# Fitting a nanobody to RecR

The nanobody covers a surface of recombination protein RecR, from a Bacteroidales bacterium, where helices and loops present a mix of nonpolar, polar and charged side chains.

Target sequence: MRFDNKSGKFLEDAIMQFSSLPGIGKKTALRFALHLLRRPETEVENFANSILSLKKDTKFCTVCNNISDNELCSLCSDKTRDFSKICIVEGIHDIMALESTSQYNGLYHVLGGVISPMEGISPSDLNLANLFTRLDQGNIQEVIFALPATMEGDTTNYFINRKIENKNIEITVLARGVAIGDELQYTDEITLGQSIINRKPFTK

Starting nanobody: QVQLQESGGGLVQAGGSLRLSCAVSGITVRNAMMYWYRQAPGKQRELVAIIIGEDYTNYADSAKGRFTISRDNTKNTVYLQMDNLKPEDTAVYYCNAAAGTSSYWGQGTQVTVSS

Predicted complex (target, then binder):
């Protein structure tokens, strides 16, 4: 016998919302929904409010677009770091991956994606204008590309290089220890650390 | 107004060759990021080849060594030379131009590779 839609409305809505997340299928979404249904209401409320606060209250660094509690993130505020180097990454999670290696002490720039006509992402959709402004200040000696090793990542590297190649800035890219198509967050810590240590000049 | 028109598709036997053309008006191909995509039945559209500026090209692994993207700035046209074609290359091939904040698609040309 099939359940009518009205009797399962809230469970169905929860399953739909969980299964909208990357990597979550309907079976896993059902398990999450049923688990939450069994928890005390106050614990579920805290869970839900934390997710809302993440979206509503999260701030982003005005310089590098990293997650931040303040106008500048903790990395851009850290005077012990090497302010002459900027590592360009796709997302915030890539900063976490590179920091875990303890092999890099420069600054970052979160691009927010890569150029992708299929996904409808053009250069104006990325944090590129503030990158170029940041580089025009004239105190940056090196830019390190740490975008995904994909056709879209390579295209984005080329786009950035064309805009800055006539500046006196060394341009490098992570060494080939990171598998083609992999996100940095899925590369083991030792391999990722070697990739940034052994970074190579970007070739056109 | 920007227009892209693909041509050169058709039926070809495995091992054969085709040259696709993408005639562009309204923008210059020299100043655009030019792409070839393809979409096989029941599959997502996938990136095949890129040409930007004078000297940057890149290819999907499935196309590397068999396909060559090029352009003719005087005809404002981008080409995809496809050699050693396989049945797996059967798809509608689309040209895309990205310039500034905008992206433009052609209507596509069918390539069918018989075994």

All structures, and whether each change helps or hurts binding, are computed predictions that no experiment has checked. Numbering runs sequentially along each chain rather than by an antibody scheme. Each round mutates the baseline, the best nanobody so far.

## Round 1

What happens with I52→V in CDR2 and N96→Q in CDR3?

Result: The variant ranks far lower and is dropped. In the baseline, I52 rests against the target's T155 and Y158, and N96 against its P117. Valine shortens one side chain and glutamine lengthens the other, but no reliable complex is predicted to show which matters.

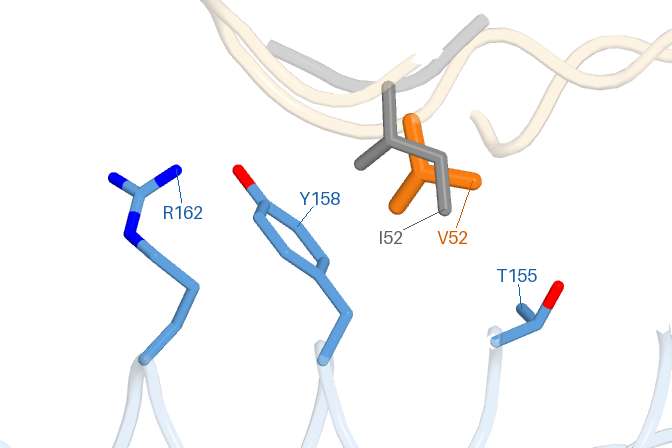
I52→V near target T155, Y158 and R162, with the old side chain gray, the new one orange and target residues blue. The close-ups each come from a single predicted structure, whose polar contacts are dashed; a bond that most other predictions lack is treated as absent in the text.

## Round 2

How does D55→N in CDR2 fare alongside N96→M?

Result: It is predicted to bind much worse, so the starting design stays. D55, which only grazes target Y158, loses its charge, while a longer, nonpolar side chain replaces N96 beside target P117. The variant cannot be placed with confidence. Both substitutions at 96 add length, so space there may be limited, though neither is tested alone.

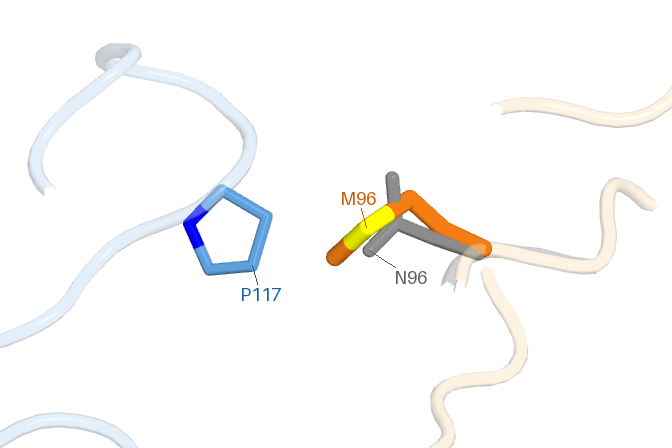
N96→M beside target P117, with the variant superimposed on the earlier design's pose.

## Round 3

What follows from M33→S in CDR1 together with D55→I?

Result: The pair scores far below the baseline and is discarded. M33 lies against target I115 and F159, a hydrophobic patch that small, polar serine probably covers poorly. The new contacts are too uncertain to describe, and losing the charge at 55 may also contribute.

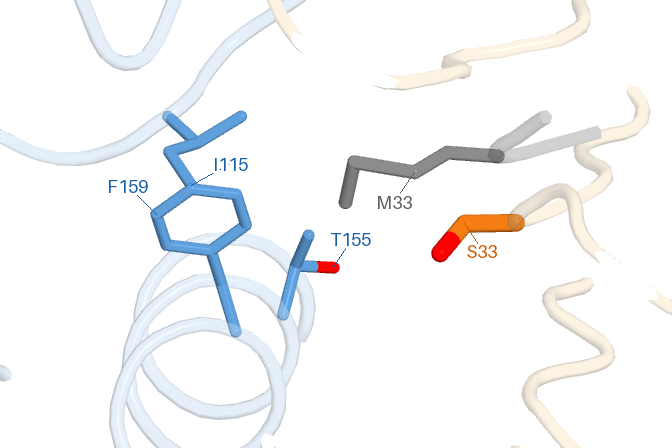
M33→S with target I115, T155 and F159.

## Round 4

Where does I52→F, paired with S103→N in CDR3, rank?

Result: It ranks higher, and both mutations enter the baseline. I52 meets target T155 and Y158, whereas phenylalanine meets Y158, F159 and R162, aromatic and cationic neighbors that plausibly suit its ring. N103 settles against target P117, which serine only brushes, and the binder's Y56 gains contact with target T155. Either mutation could be responsible.

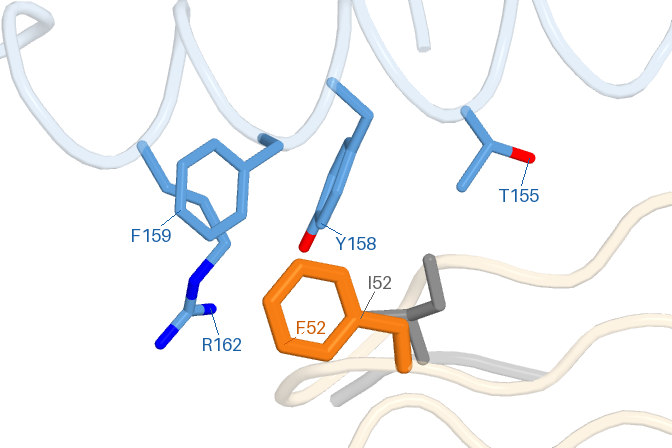
I52→F among target T155, Y158, F159 and R162.

## Round 5

What is the effect of M33→W with Y59→M in CDR2?

Result: The modelled interaction gets weaker, and neither is kept. M33 touches target I115, P123 and F159; tryptophan instead touches T155, Y158 and F159. The binder's F52 loses target F159 and R162, and its Y56 loses target T155, suggesting that the bulky ring crowds its neighbors. N103 does gain a hydrogen bond to the backbone of target P117. Position 59 only skims target M151 either way.

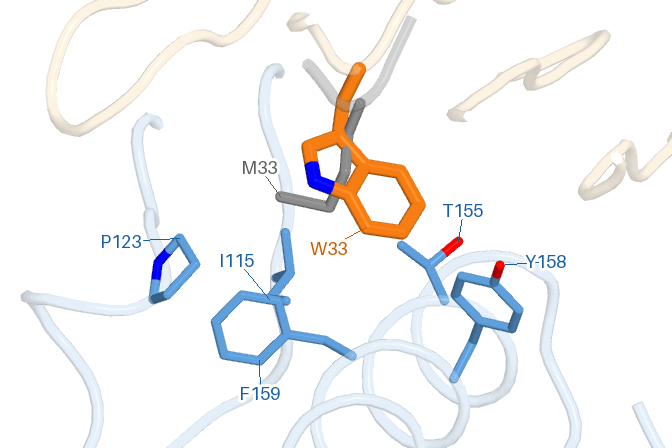
M33→W with target I115, P123, T155, Y158 and F159.

## Round 6

How do Y35→W in CDR1 and S102→R in CDR3 compare with the baseline?

Result: They are computed to be favorable and are carried forward. Y35 contacts target P117, while the larger tryptophan also spans I115 and T155. Position 102 has no lasting contact before or after, so the broader ring is the likelier cause, though it is not isolated. The binder's M33 gives up target P123.

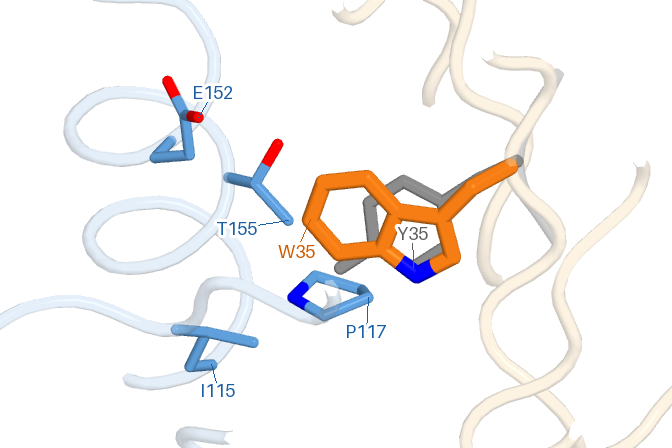
Y35→W beside target I115, P117, E152 and T155.

## Round 7

What do the adjacent CDR2 mutations F52→L and G53→I do?

Result: The design scores far below the baseline, which stands. Leucine reaches target T155 and Y158 but gives up F159 and R162, consistent with a preference for an aromatic ring here. Position 53, previously marginal, forms a backbone hydrogen bond to target Y158, and N58 bonds to target D154. These apparently fail to compensate, as hydrogen bonds also disappear between D55 and target Y158 and between Y56 and target T155.

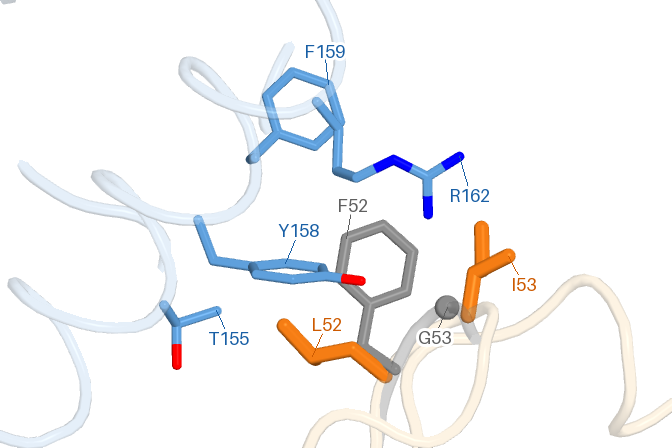
F52→L and G53→I near target T155, Y158, F159 and R162.

## Round 8

What comes of W35→H combined with Y56→D in CDR2?

Result: Predicted binding is much worse, and the pair is set aside. W35 covers target I115, P117 and T155, while Y56 lies against target T155 and Y158 and hydrogen-bonds to the threonine's side chain and backbone. Both replacements are smaller and more polar, so they probably lose packing, although no dependable structure shows this.

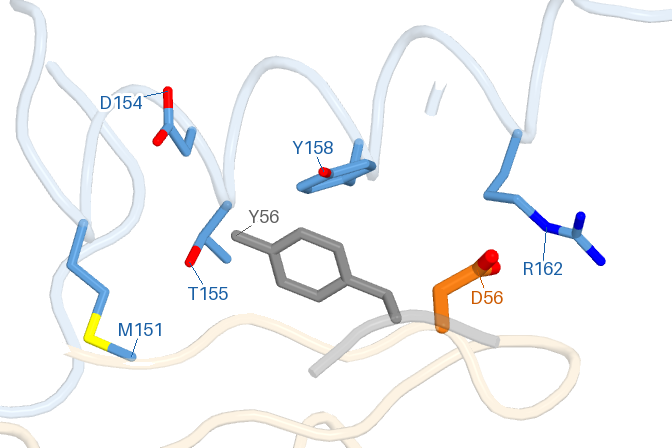
Y56→D with target M151, D154, T155, Y158 and R162.

## Round 9

How does the design respond to Y56→G and N103→R?

Result: It ranks far lower, leaving the baseline unchanged. Glycine removes the ring and hydroxyl with which Y56 engages the target helix, and a long, charged arginine replaces the compact asparagine at target P117. Either could disrupt the fit, and the variant's placement is unresolved.

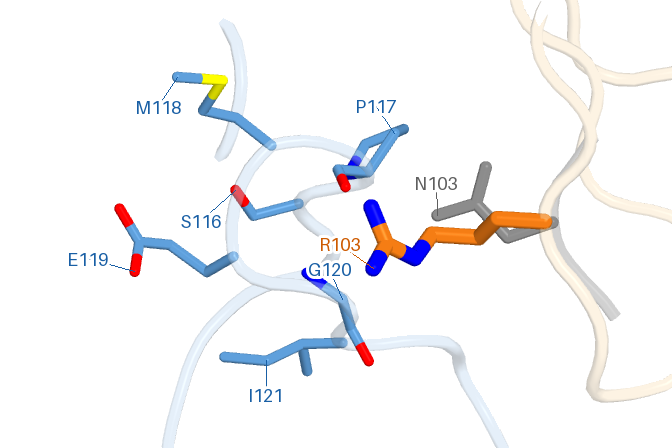
N103→R near target S116 through I121, with the variant overlaid on the earlier design's pose.

## Round 10

What happens when M33→I accompanies A98→M in CDR3?

Result: The modelled interaction gets stronger, making this the new baseline. A98 has no consistent contact, but methionine extends across target I115, P117, I121, S122 and P123. Its flexible chain plausibly fills space along this largely nonpolar stretch. Position 33 keeps target I115 and trades F159 for T155, and framework W105 gains target M118. The two mutations' contributions cannot be separated.

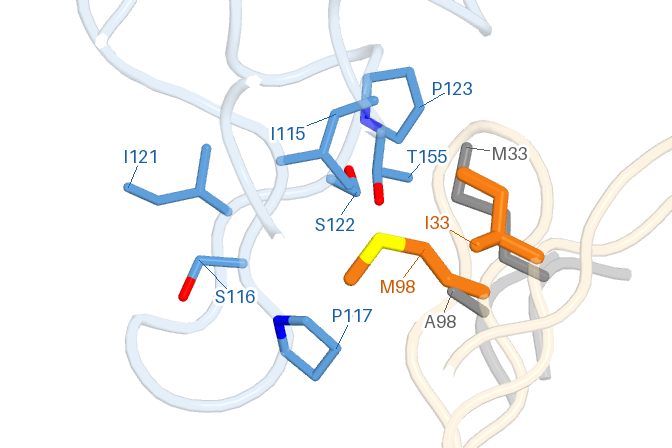
M33→I and A98→M with target I115, P117, I121, S122, P123 and T155.

## Round 11

Where do G53→D and N58→T, both in CDR2, leave the design?

Result: It scores about level with the baseline, which is retained. Glycine hardly reaches target Y158 and R162, whereas aspartate contacts both, hydrogen-bonding to the tyrosine and forming a salt bridge with the arginine. Meanwhile, N58's packing against target M151 fades to glancing contact with M151 and T155. The gain and loss may cancel.

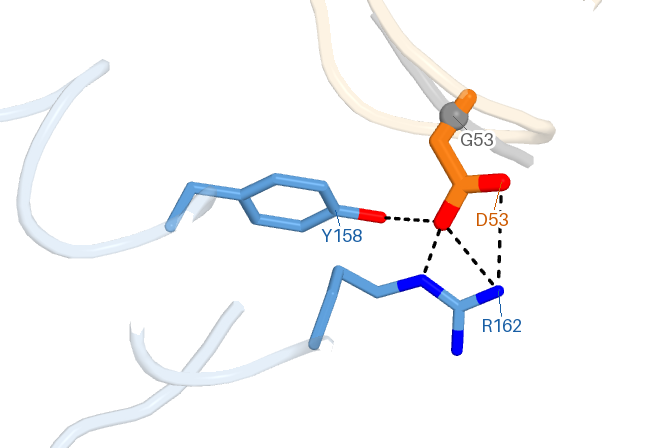
G53→D beside target Y158 and R162.

## Round 12

What is the outcome of D55→P with Y56→N?

Result: The pair is computed to be strongly unfavorable and is dropped. Proline loses D55's hydrogen bond to target Y158 and salt bridge with target K204. N56 still touches target Y158 but lacks tyrosine's contacts with D154 and T155, hydrogen bonds included. The binder's I33, I50 and F52 also lose contacts. CDR3 makes new ones with target F159 and S122, apparently too little to offset the loosened CDR2.

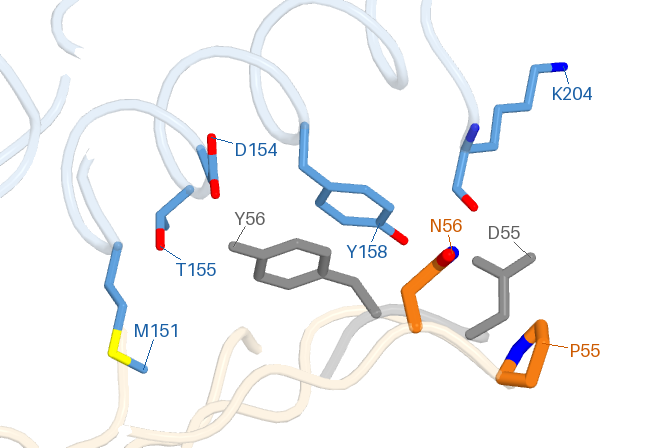
Y56→N and D55→P with target M151, D154, T155, Y158 and K204.

## Round 13

How does W35→N fare with E54→Q in CDR2?

Result: The variant ranks far lower and is not adopted. In this baseline, tryptophan bridges target I115, P117, E152 and T155; asparagine merely grazes P117. The binder's I33, I50 and Y56 lose contacts too. Position 54 gives up only faint contact with target Y158 and R162, so the missing ring is the more likely explanation.

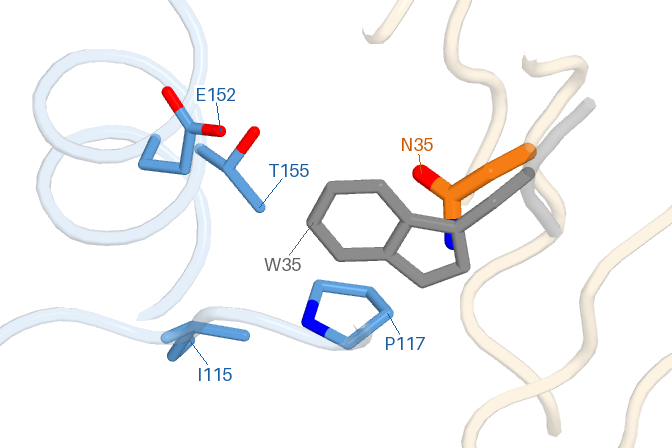
W35→N near target I115, P117, E152 and T155.

## Round 14

What follows from I33→A and M98→G?

Result: The design is predicted to bind worse, so the baseline holds. I33 contacts target I115 and T155, and M98 covers the target stretch around P117 and I121, but neither replacement keeps any steady contact. The binder's I50, F52 and N103 also lose interactions. A new backbone hydrogen bond from T101 to target S122 seemingly cannot replace the hydrophobic packing.

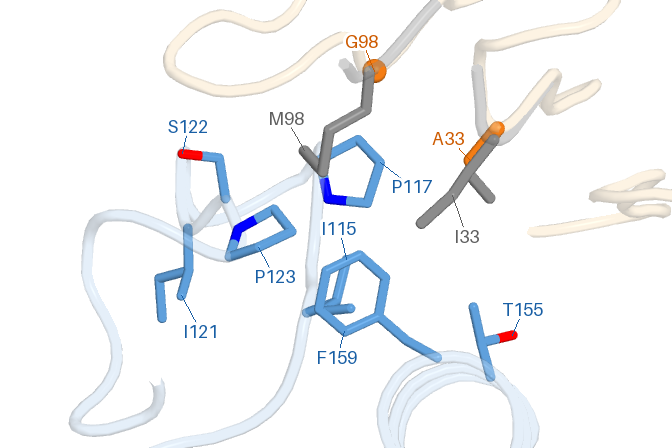
M98→G and I33→A with target I115, P117, I121, S122, P123, T155 and F159.

## Round 15

What is the effect of W35→V together with Y59→N?

Result: The modelled interaction gets much weaker, and the baseline remains. Valine is hydrophobic but probably too short to span target P117 and T155 as tryptophan does. Y59 scarcely meets target M151, which points toward position 35, though without a trustworthy complex this remains an inference.

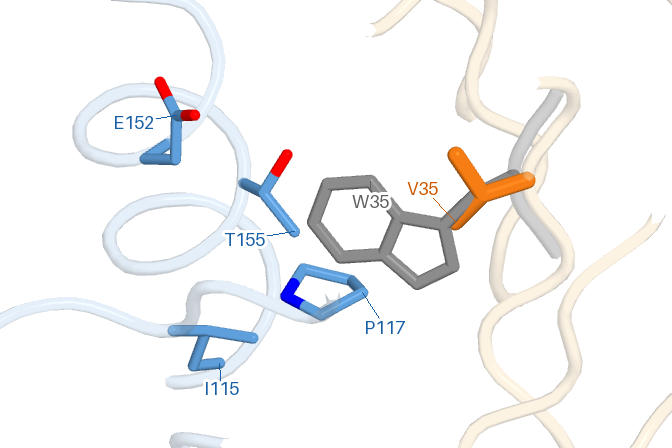
W35→V with target I115, P117, E152 and T155.

## What RecR wants from a binder

The best design comes from round 10 and carries M33→I, Y35→W, I52→F, A98→M, S102→R and S103→N. It ranks far higher than the start, and its interface is predicted with confidence.

Final nanobody: QVQLQESGGGLVQAGGSLRLSCAVSGITVRNAIMWWYRQAPGKQRELVAIIFGEDYTNYADSAKGRFTISRDNTKNTVYLQMDNLKPEDTAVYYCNAMAGTRNYWGQGTQVTVSS

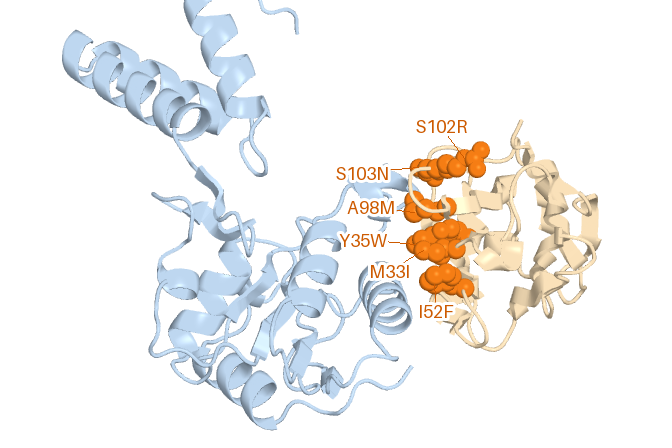
The whole final complex, with the target pale blue, the binder pale orange and side chains that differ from the start as orange spheres.

Because mutations come in pairs, individual preferences are inferred. The predictions favor aromatic side chains at the heart of the interface: tryptophan at 35 bridging target P117 and T155, phenylalanine at 52 against target Y158, F159 and R162, and tyrosine at 56 hydrogen-bonded to target T155. They also favor a long nonpolar residue at 98, a medium-sized one at 33, aspartate at 55 near target Y158 and K204, and compact asparagines at 96 and 103 beside target P117. Framework Y37, R45, L47 and W105 together cover target P117, M118 and M151 but are untested, and R102 has no evident interface role.

The predictions argue against shrinking the aromatic residues, stripping the side chain from 98, making 33 tiny or very bulky, and lengthening 96. Extra hydrogen bonds bring no predicted advantage here when packing is lost along the way.